The target is a transposase family protein from Clostridia.

Target sequence: MQAINAFEIQSFFPEDSLIITNIENKDHQIIIKMKSKSSSCECPACHTTSNHYHGTYVRKVQDLPILGKRVLLEITSHEYCCDNEECEVVTIAETYHGFLNSYSRKTERLEDFICILALETSCEGASRICK

Starting binder sequence: NMRLLLLFRLFVLYFELHEVAGDDAEGQRLMQEIVAIGQKYRNSSQAPATIREMRREVESVARRAHRVVRRVRAAAQ

This is the structural model for those sequences.
Amino acid sequence: MQAINAFEIQSFFPEDSLIITNIENKDHQIIIKMKSKSSSCECPACHTTSNHYHGTYVRKVQDLPILGKRVLLEITSHEYCCDNEECEVVTIAETYHGFLNSYSRKTERLEDFICILALETSCEGASRICK
Amino acid sequence: NMRLLLLFRLFVLYFELHEVAGDDAEGQRLMQEIVAIGQKYRNSSQAPATIREMRREVESVARRAHRVVRRVRAAAQ
Repeated sequence: MQAINAFEIQSFFPEDSLIITNIENKDHQIIIKMKSKSSSCECPACHTTSNHYHGTYVRKVQDLPILGKRVLLEITSHEYCCDNEECEVVTIAETYHGFLNSYSRKTERLEDFICILALETSCEGASRICK
Repeated sequence: NMRLLLLFRLFVLYFELHEVAGDDAEGQRLMQEIVAIGQKYRNSSQAPATIREMRREVESVARRAHRVVRRVRAAAQ
């Protein structure tokens, strides 16, 4: 069976520093694996660009459901060292402005959709619709 | 952010066509059209006129995608 072409679907995930590596279609959920393709990152405090790779970490983030299945993003992100000696920040975790907020377990579009539903329906109704 | 929601709707249409009509010639053509729409609007302005244009394109391809999906499912019964 042909797998979904990861290159074709990249445009539906509007974050240039992330690449989709795999899509797993399971009975009750869809897992979309993504990894950072960055080679540098801007420090959020001093705005100095760092290319001093420190390591990776995995984030698990919920996105909008597809065809009644829950969608989980597994994102392997980069960390960098801030090389500005005058900066208090030691390590920089990548951010994905417009796609994911820092430390969020839901994509921004899932959060937006939930907010729209809450404004148009009761909180209980919005919760059932999102399942 | 309406652009993100419309991009996600395009992805759902693509996924459904792939699962149901991946071997169908019209299904494959619509999947390519959906990719092109996504690429066109991936970094587009959030201006209301641009979002309206995008919505019109998404709705047009959605109607055609759903017709293909129904046809293929009916033929399988």

Every structure here is modelled and every verdict on binding is predicted from that model, not measured.

## Round 1: L4D and F15L

Q: What do L4D and F15L, both in the binder's first helix, do to the starting design?

A: They are predicted to be neutral, so the start remains the parent, the best design so far. D4 lies against target P14 and R109, as leucine does. L15 keeps target I4 and I66 but gives up N25, I30 and L67.

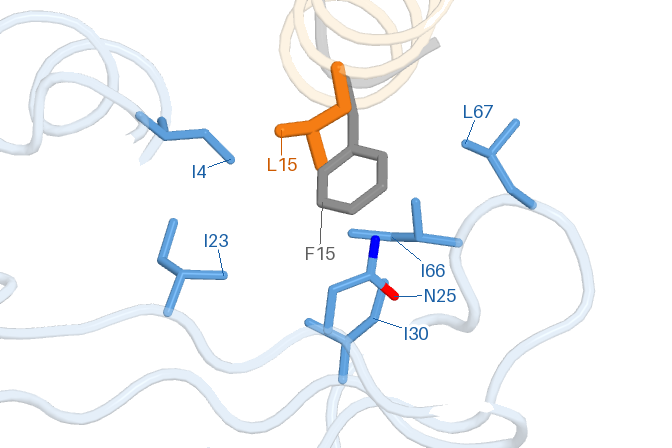
F15L near target I4, I30 and I66, with the old side chain gray, the new one orange and target residues blue. Here and below, any dashes link polar atoms that lie close in one sampled model; some don't hold up in repeat predictions, and the text doesn't count them.

## Round 2: F15R

Q: How does the charged replacement F15R fare?

A: Predicted affinity decreases sharply, and the binder cannot be reliably placed. Target I4, I30, I66 and L67 form a greasy patch that suits phenylalanine and probably cannot compensate for burying a charge.

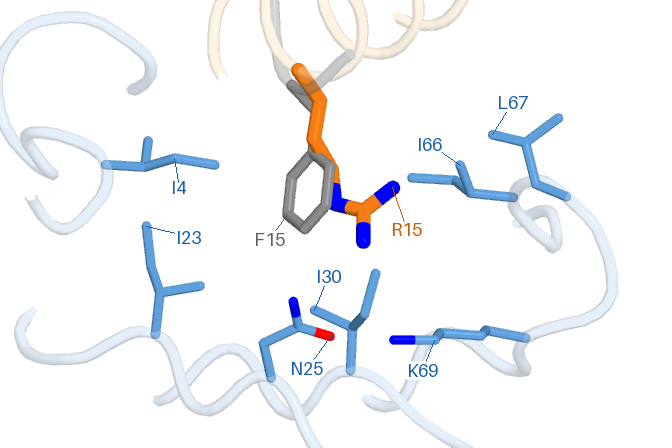
F15R among target I4, I30, I66 and L67.

## Round 3: F15M and Q39E

Q: What about F15M, with Q39E in the second helix?

A: The pair ranks about level with the parent, which stays. Flexible, nonpolar M15 holds target I4 and I66 and reaches I23, perhaps offsetting the ring's lost contacts. E39 rests on target S11, which glutamine only grazes.

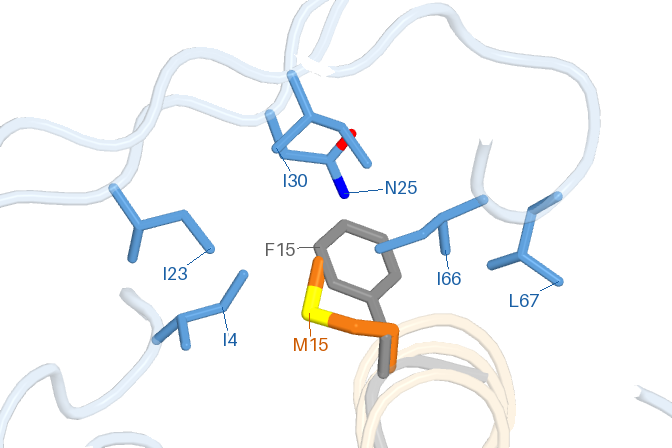
F15M beside target I4, I23 and I66.

## Round 4: H18Y

Q: Does H18Y, farther along the first helix, make a difference?

A: It is predicted to be neutral and is not kept. Both rings hydrogen-bond to the backbone of target Q2 and lie against A3 and I4. Tyrosine's extra packing with Q2 brings no evident gain.

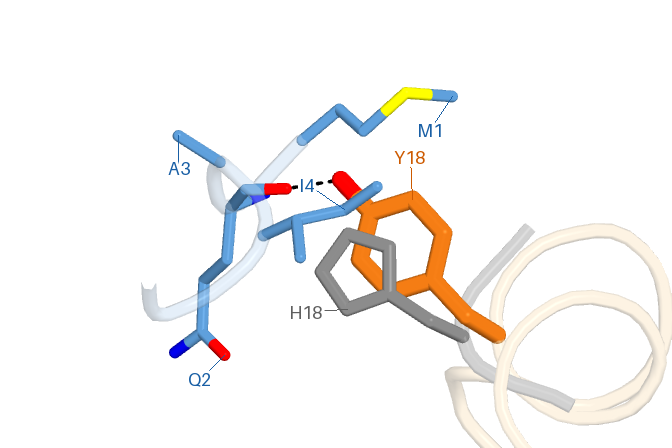
H18Y beside target Q2, A3 and I4.

## Round 5: F15A and G38T

Q: What follows from F15A, with G38T in the second helix?

A: The variant ranks far worse, with no dependable bound model. Alanine removes the ring covering target I4, I30 and I66, while threonine adds bulk where glycine skims target S11 and F12. Either could be responsible.

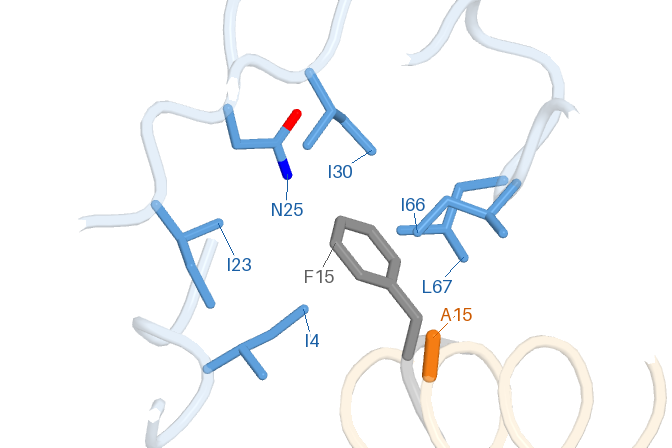
F15A near target I4, I30 and I66.

## Round 6: F11M

Q: How does F11M, in the first helix, compare?

A: Predicted affinity increases, making this the new parent. M11 retains target F12, F13 and I66 while releasing I9 and I32. Binder L4 gains a backbone hydrogen bond to target R109, and binder L7 and Y14 add packing, though F15 and E19 lose contacts. A pliable side chain may let the helix settle better.

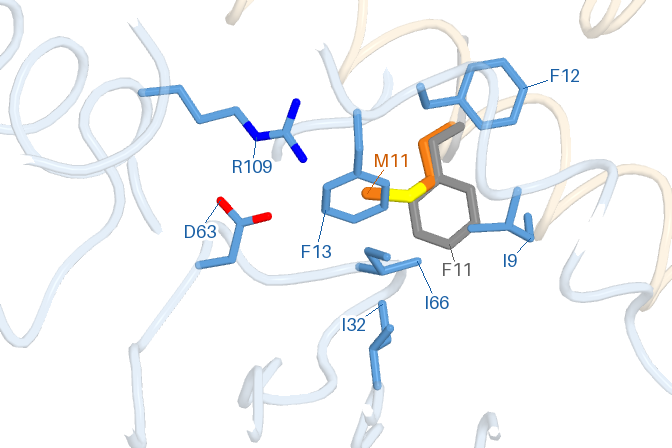
F11M among target I9, F12, F13, I32 and I66.

## Round 7: M11R and V12F

Q: What happens with the neighboring replacements M11R and V12F?

A: The result is a far poorer predicted binder, without a trustworthy placement. Arginine brings charge to the nonpolar site at target F12, F13 and I66, and phenylalanine may crowd the target's P65–L67 loop, which valine only brushes. Their effects cannot be separated.

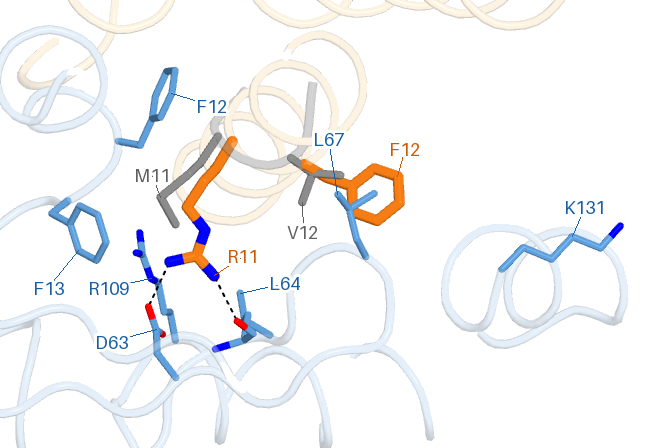
M11R and V12F near target F12, F13 and L67.

## Round 8: R42W

Q: Where does R42W, in the second helix, rank?

A: It ranks worse. Arginine forms a salt bridge with target D16 and a hydrogen bond to the backbone of F13. Tryptophan makes neither, and its packing against target S11, P14 and D16 apparently does not compensate.

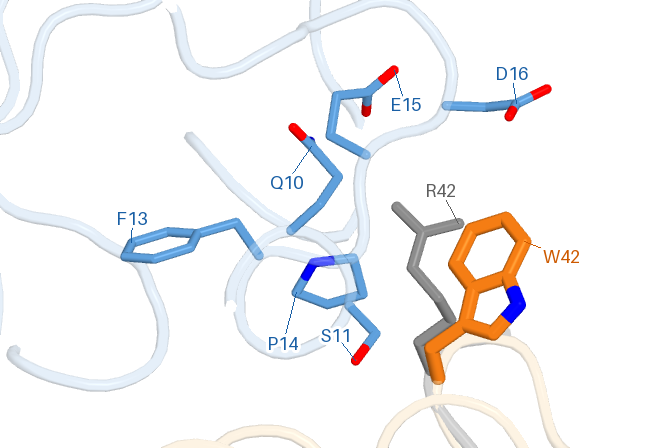
R42W beside target S11, F13, P14 and D16.

## Round 9: L10W

Q: And tryptophan in the first helix, as L10W?

A: It is predicted to be deleterious. Either side chain touches target F12, but binder Y14 now loses that residue and binder M11 loses target I66. The larger ring may disturb its neighbors.

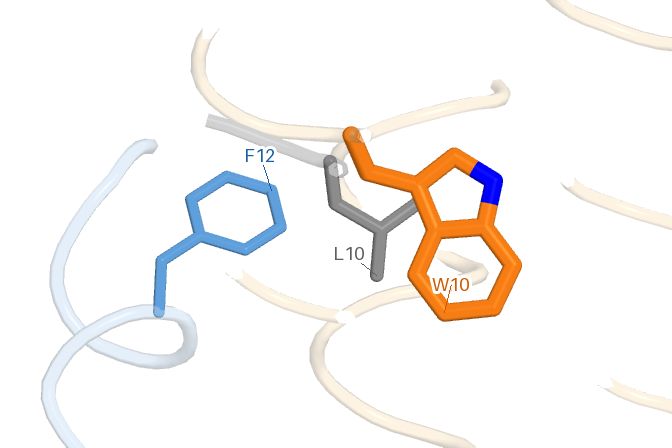
L10W beside target F12.

## Round 10: R42V

Q: What does the compact replacement R42V do?

A: Predicted affinity decreases. Valine meets target S11 and P14 but cannot reproduce arginine's bonds to D16 and the F13 backbone. With tryptophan also falling short, lost polar chemistry seems a likelier cause than size.

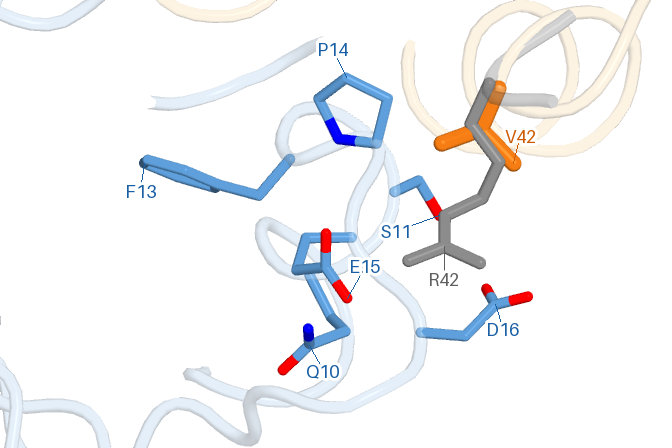
R42V near target S11, P14 and D16.

## Round 11: V35E and R42N

Q: How do V35E and R42N fare together on the second helix?

A: They give a poorer predicted binder. N42 is polar but short and uncharged, and it loses the bonds to target F13 and D16. E35 keeps valine's contact with target E8 but brings like charges together, so both may contribute.

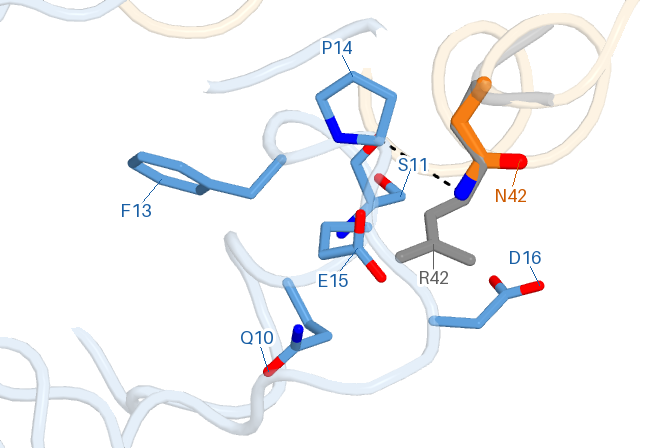
R42N near target S11, P14 and D16.

## Round 12: N1S and F8H

Q: What comes of N1S at the binder's tip and F8H in its first helix?

A: The pair is predicted to be beneficial and is carried forward. S1 preserves a backbone hydrogen bond to target D112. H8 still packs with target L64 and R109, and trades contact with I66 for hydrogen bonds to the L64 and P65 backbone. These plausibly help, though neither replacement is tested alone.

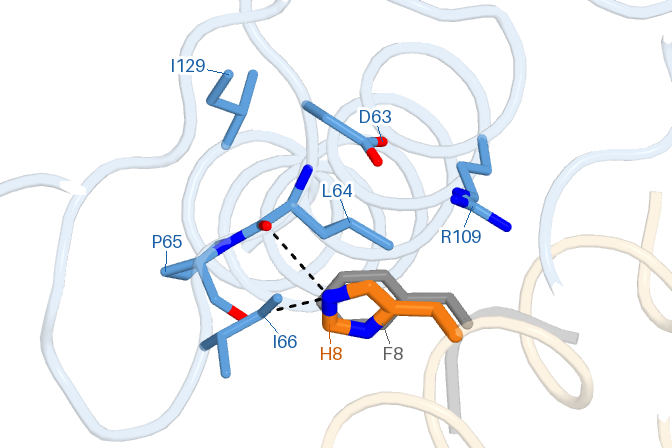
F8H among target L64, P65, I66 and R109.

## Round 13: H8M and E16M

Q: What about H8M and E16M, both in the first helix?

A: Together they are predicted to be harmless, and the parent stays. M8 loses histidine's hydrogen bonds but reaches target I66, while M16 lies against target L67 as glutamate does. Nonpolar packing at either position may balance the loss.

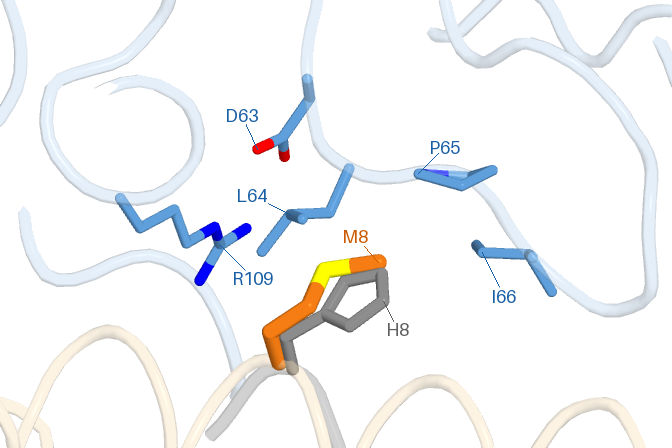
H8M among target L64, P65, I66 and R109.

## Round 14: M11K and F15L

Q: How does the first helix take M11K with F15L?

A: Predicted affinity decreases greatly, and no convincing complex emerges. Since F15L is tolerated in round 1, suspicion falls on lysine, whose charge would occupy methionine's place against target F12, F13 and I66.

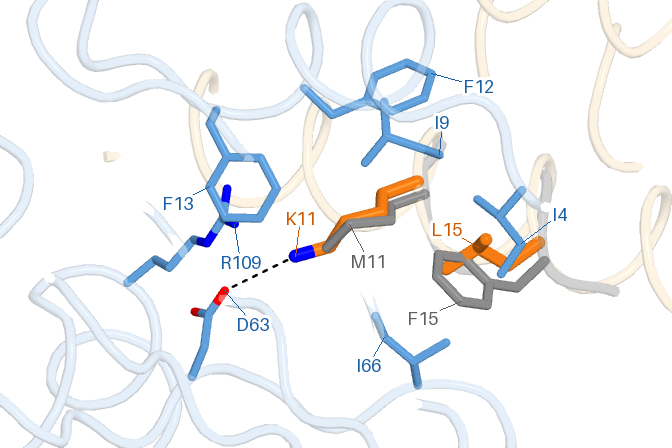
M11K and F15L near target I4, F12, F13 and I66.

## Round 15: M11I and G38T

Q: What results from M11I and G38T, one on each helix?

A: The design ranks far worse. I11 keeps methionine's partners, and T38 adds packing with target S11 and F12 and a hydrogen bond to S11. Yet binder L7, V12 and Y14 lose contacts while L5 and F15 gain others. Either branched side chain may strain the fit, but the contacts do not explain so large a drop.

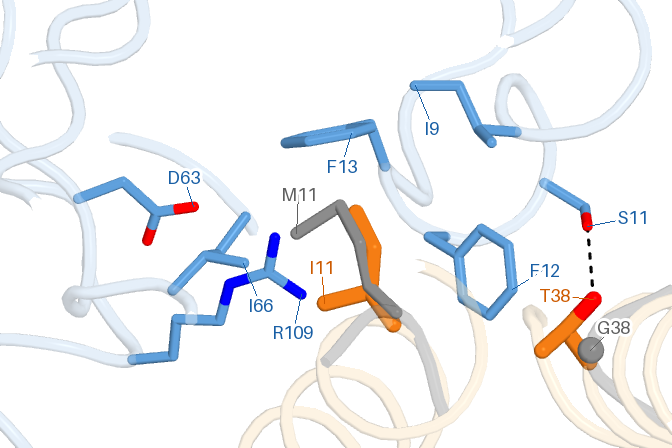
M11I and G38T beside target S11, F12, F13 and I66.

## Round 16: H8L

Q: What does H8L do on its own?

A: It is predicted to be very harmful. Leucine stays against target L64 and R109 but loses the hydrogen bonds to the L64 and P65 backbone. Unlike methionine or phenylalanine, it also misses target I66, perhaps leaving nothing to compensate.

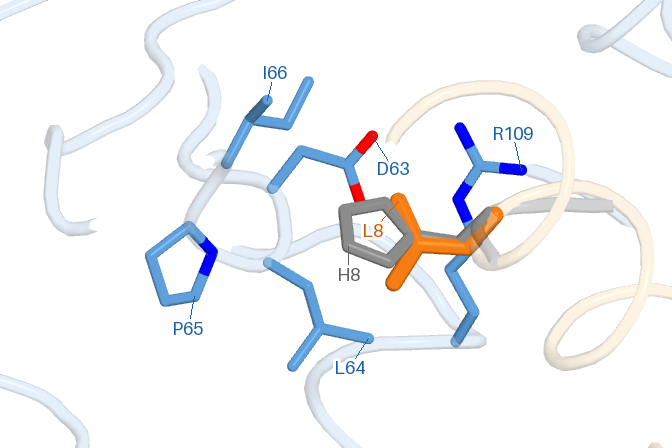
H8L among target L64, P65, I66 and R109.

## Round 17: E16V

Q: How does E16V, in the first helix, compare?

A: It ranks worse. Glutamate and valine both touch target L67, but binder V12 now loses target I66 and L67. The cost may be indirect, perhaps because valine suits a helix less well than glutamate or methionine.

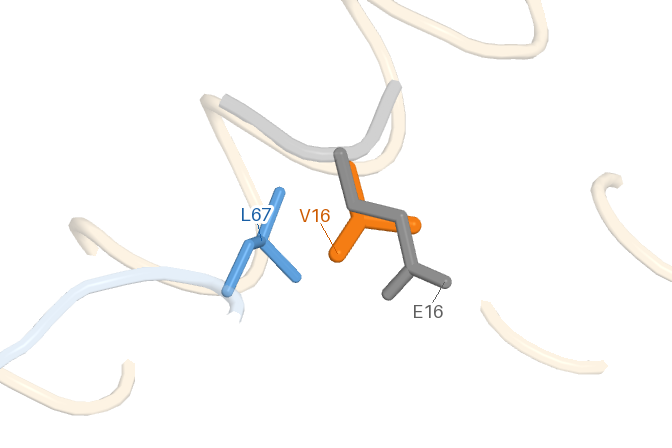
E16V beside target L67.

## Round 18: L4N and N43T

Q: What about L4N in the first helix, with N43T in the loop after the second?

A: This is a better predicted binder and becomes the parent. N4 retains leucine's contacts with target P14 and R109 and adds a hydrogen bond to the G98 backbone. Binder position 43 scarcely meets the target before or after, so N4 is the likelier contributor, though it is not isolated.

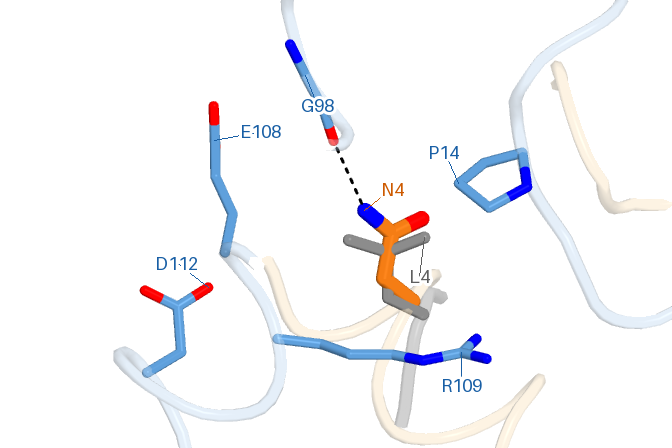
L4N among target P14, G98 and R109.

## Round 19: L7F and Q32G

Q: How do L7F in the first helix and Q32G in the second fare?

A: Predicted affinity decreases. F7 keeps target F12 and gains P14, which binder N4 loses. G32 forfeits glutamine's hydrogen bond to target E8 and may loosen the helix. Either replacement could carry the cost.

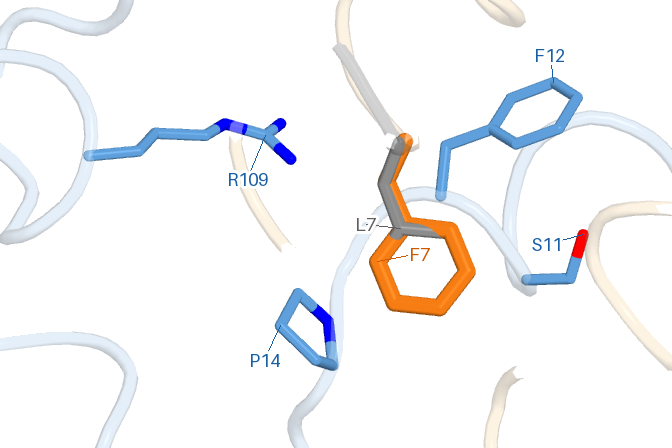
L7F beside target F12 and P14.

## What this target wants

The best design is the round 18 parent, which carries N1S, L4N, F8H, F11M and N43T and ranks far better than the start.

Final sequence: SMRNLLLHRLMVLYFELHEVAGDDAEGQRLMQEIVAIGQKYRTSSQAPATIREMRREVESVARRAHRVVRRVRAAAQ

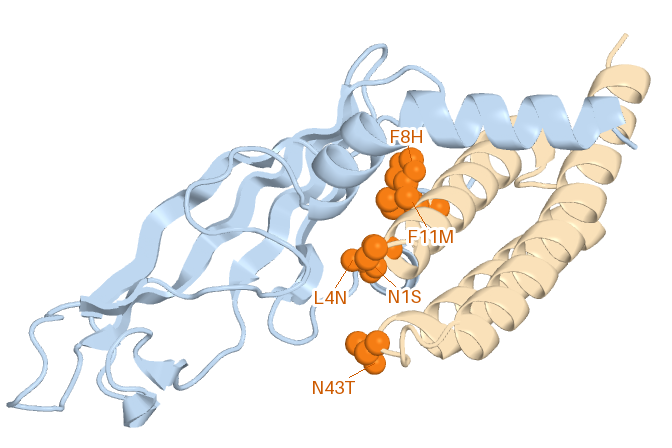
The final complex, with the target pale blue, the binder pale orange and side chains that differ from the start as orange spheres.

The predictions favor a nonpolar center on the binder's first helix: methionine at 11 against target F12, F13 and I66, and a sizeable hydrophobic residue at 15 against target I4 and I66. Around it, they favor polar side chains that reach the target's backbone: asparagine at 4 for G98, histidine at 8 for L64 and P65, and arginine at 42 for F13, with a salt bridge to D16. Methionine at 8 is also tolerated alongside E16M.

They disfavor positive charge at binder positions 11 and 15, leucine at 8, tryptophan at 10, valine at 16 and loss of R42. G38T, M11I, V12F, V35E, L7F and Q32G also warrant caution, although the evidence against them, as against charge at 11, comes only from paired replacements.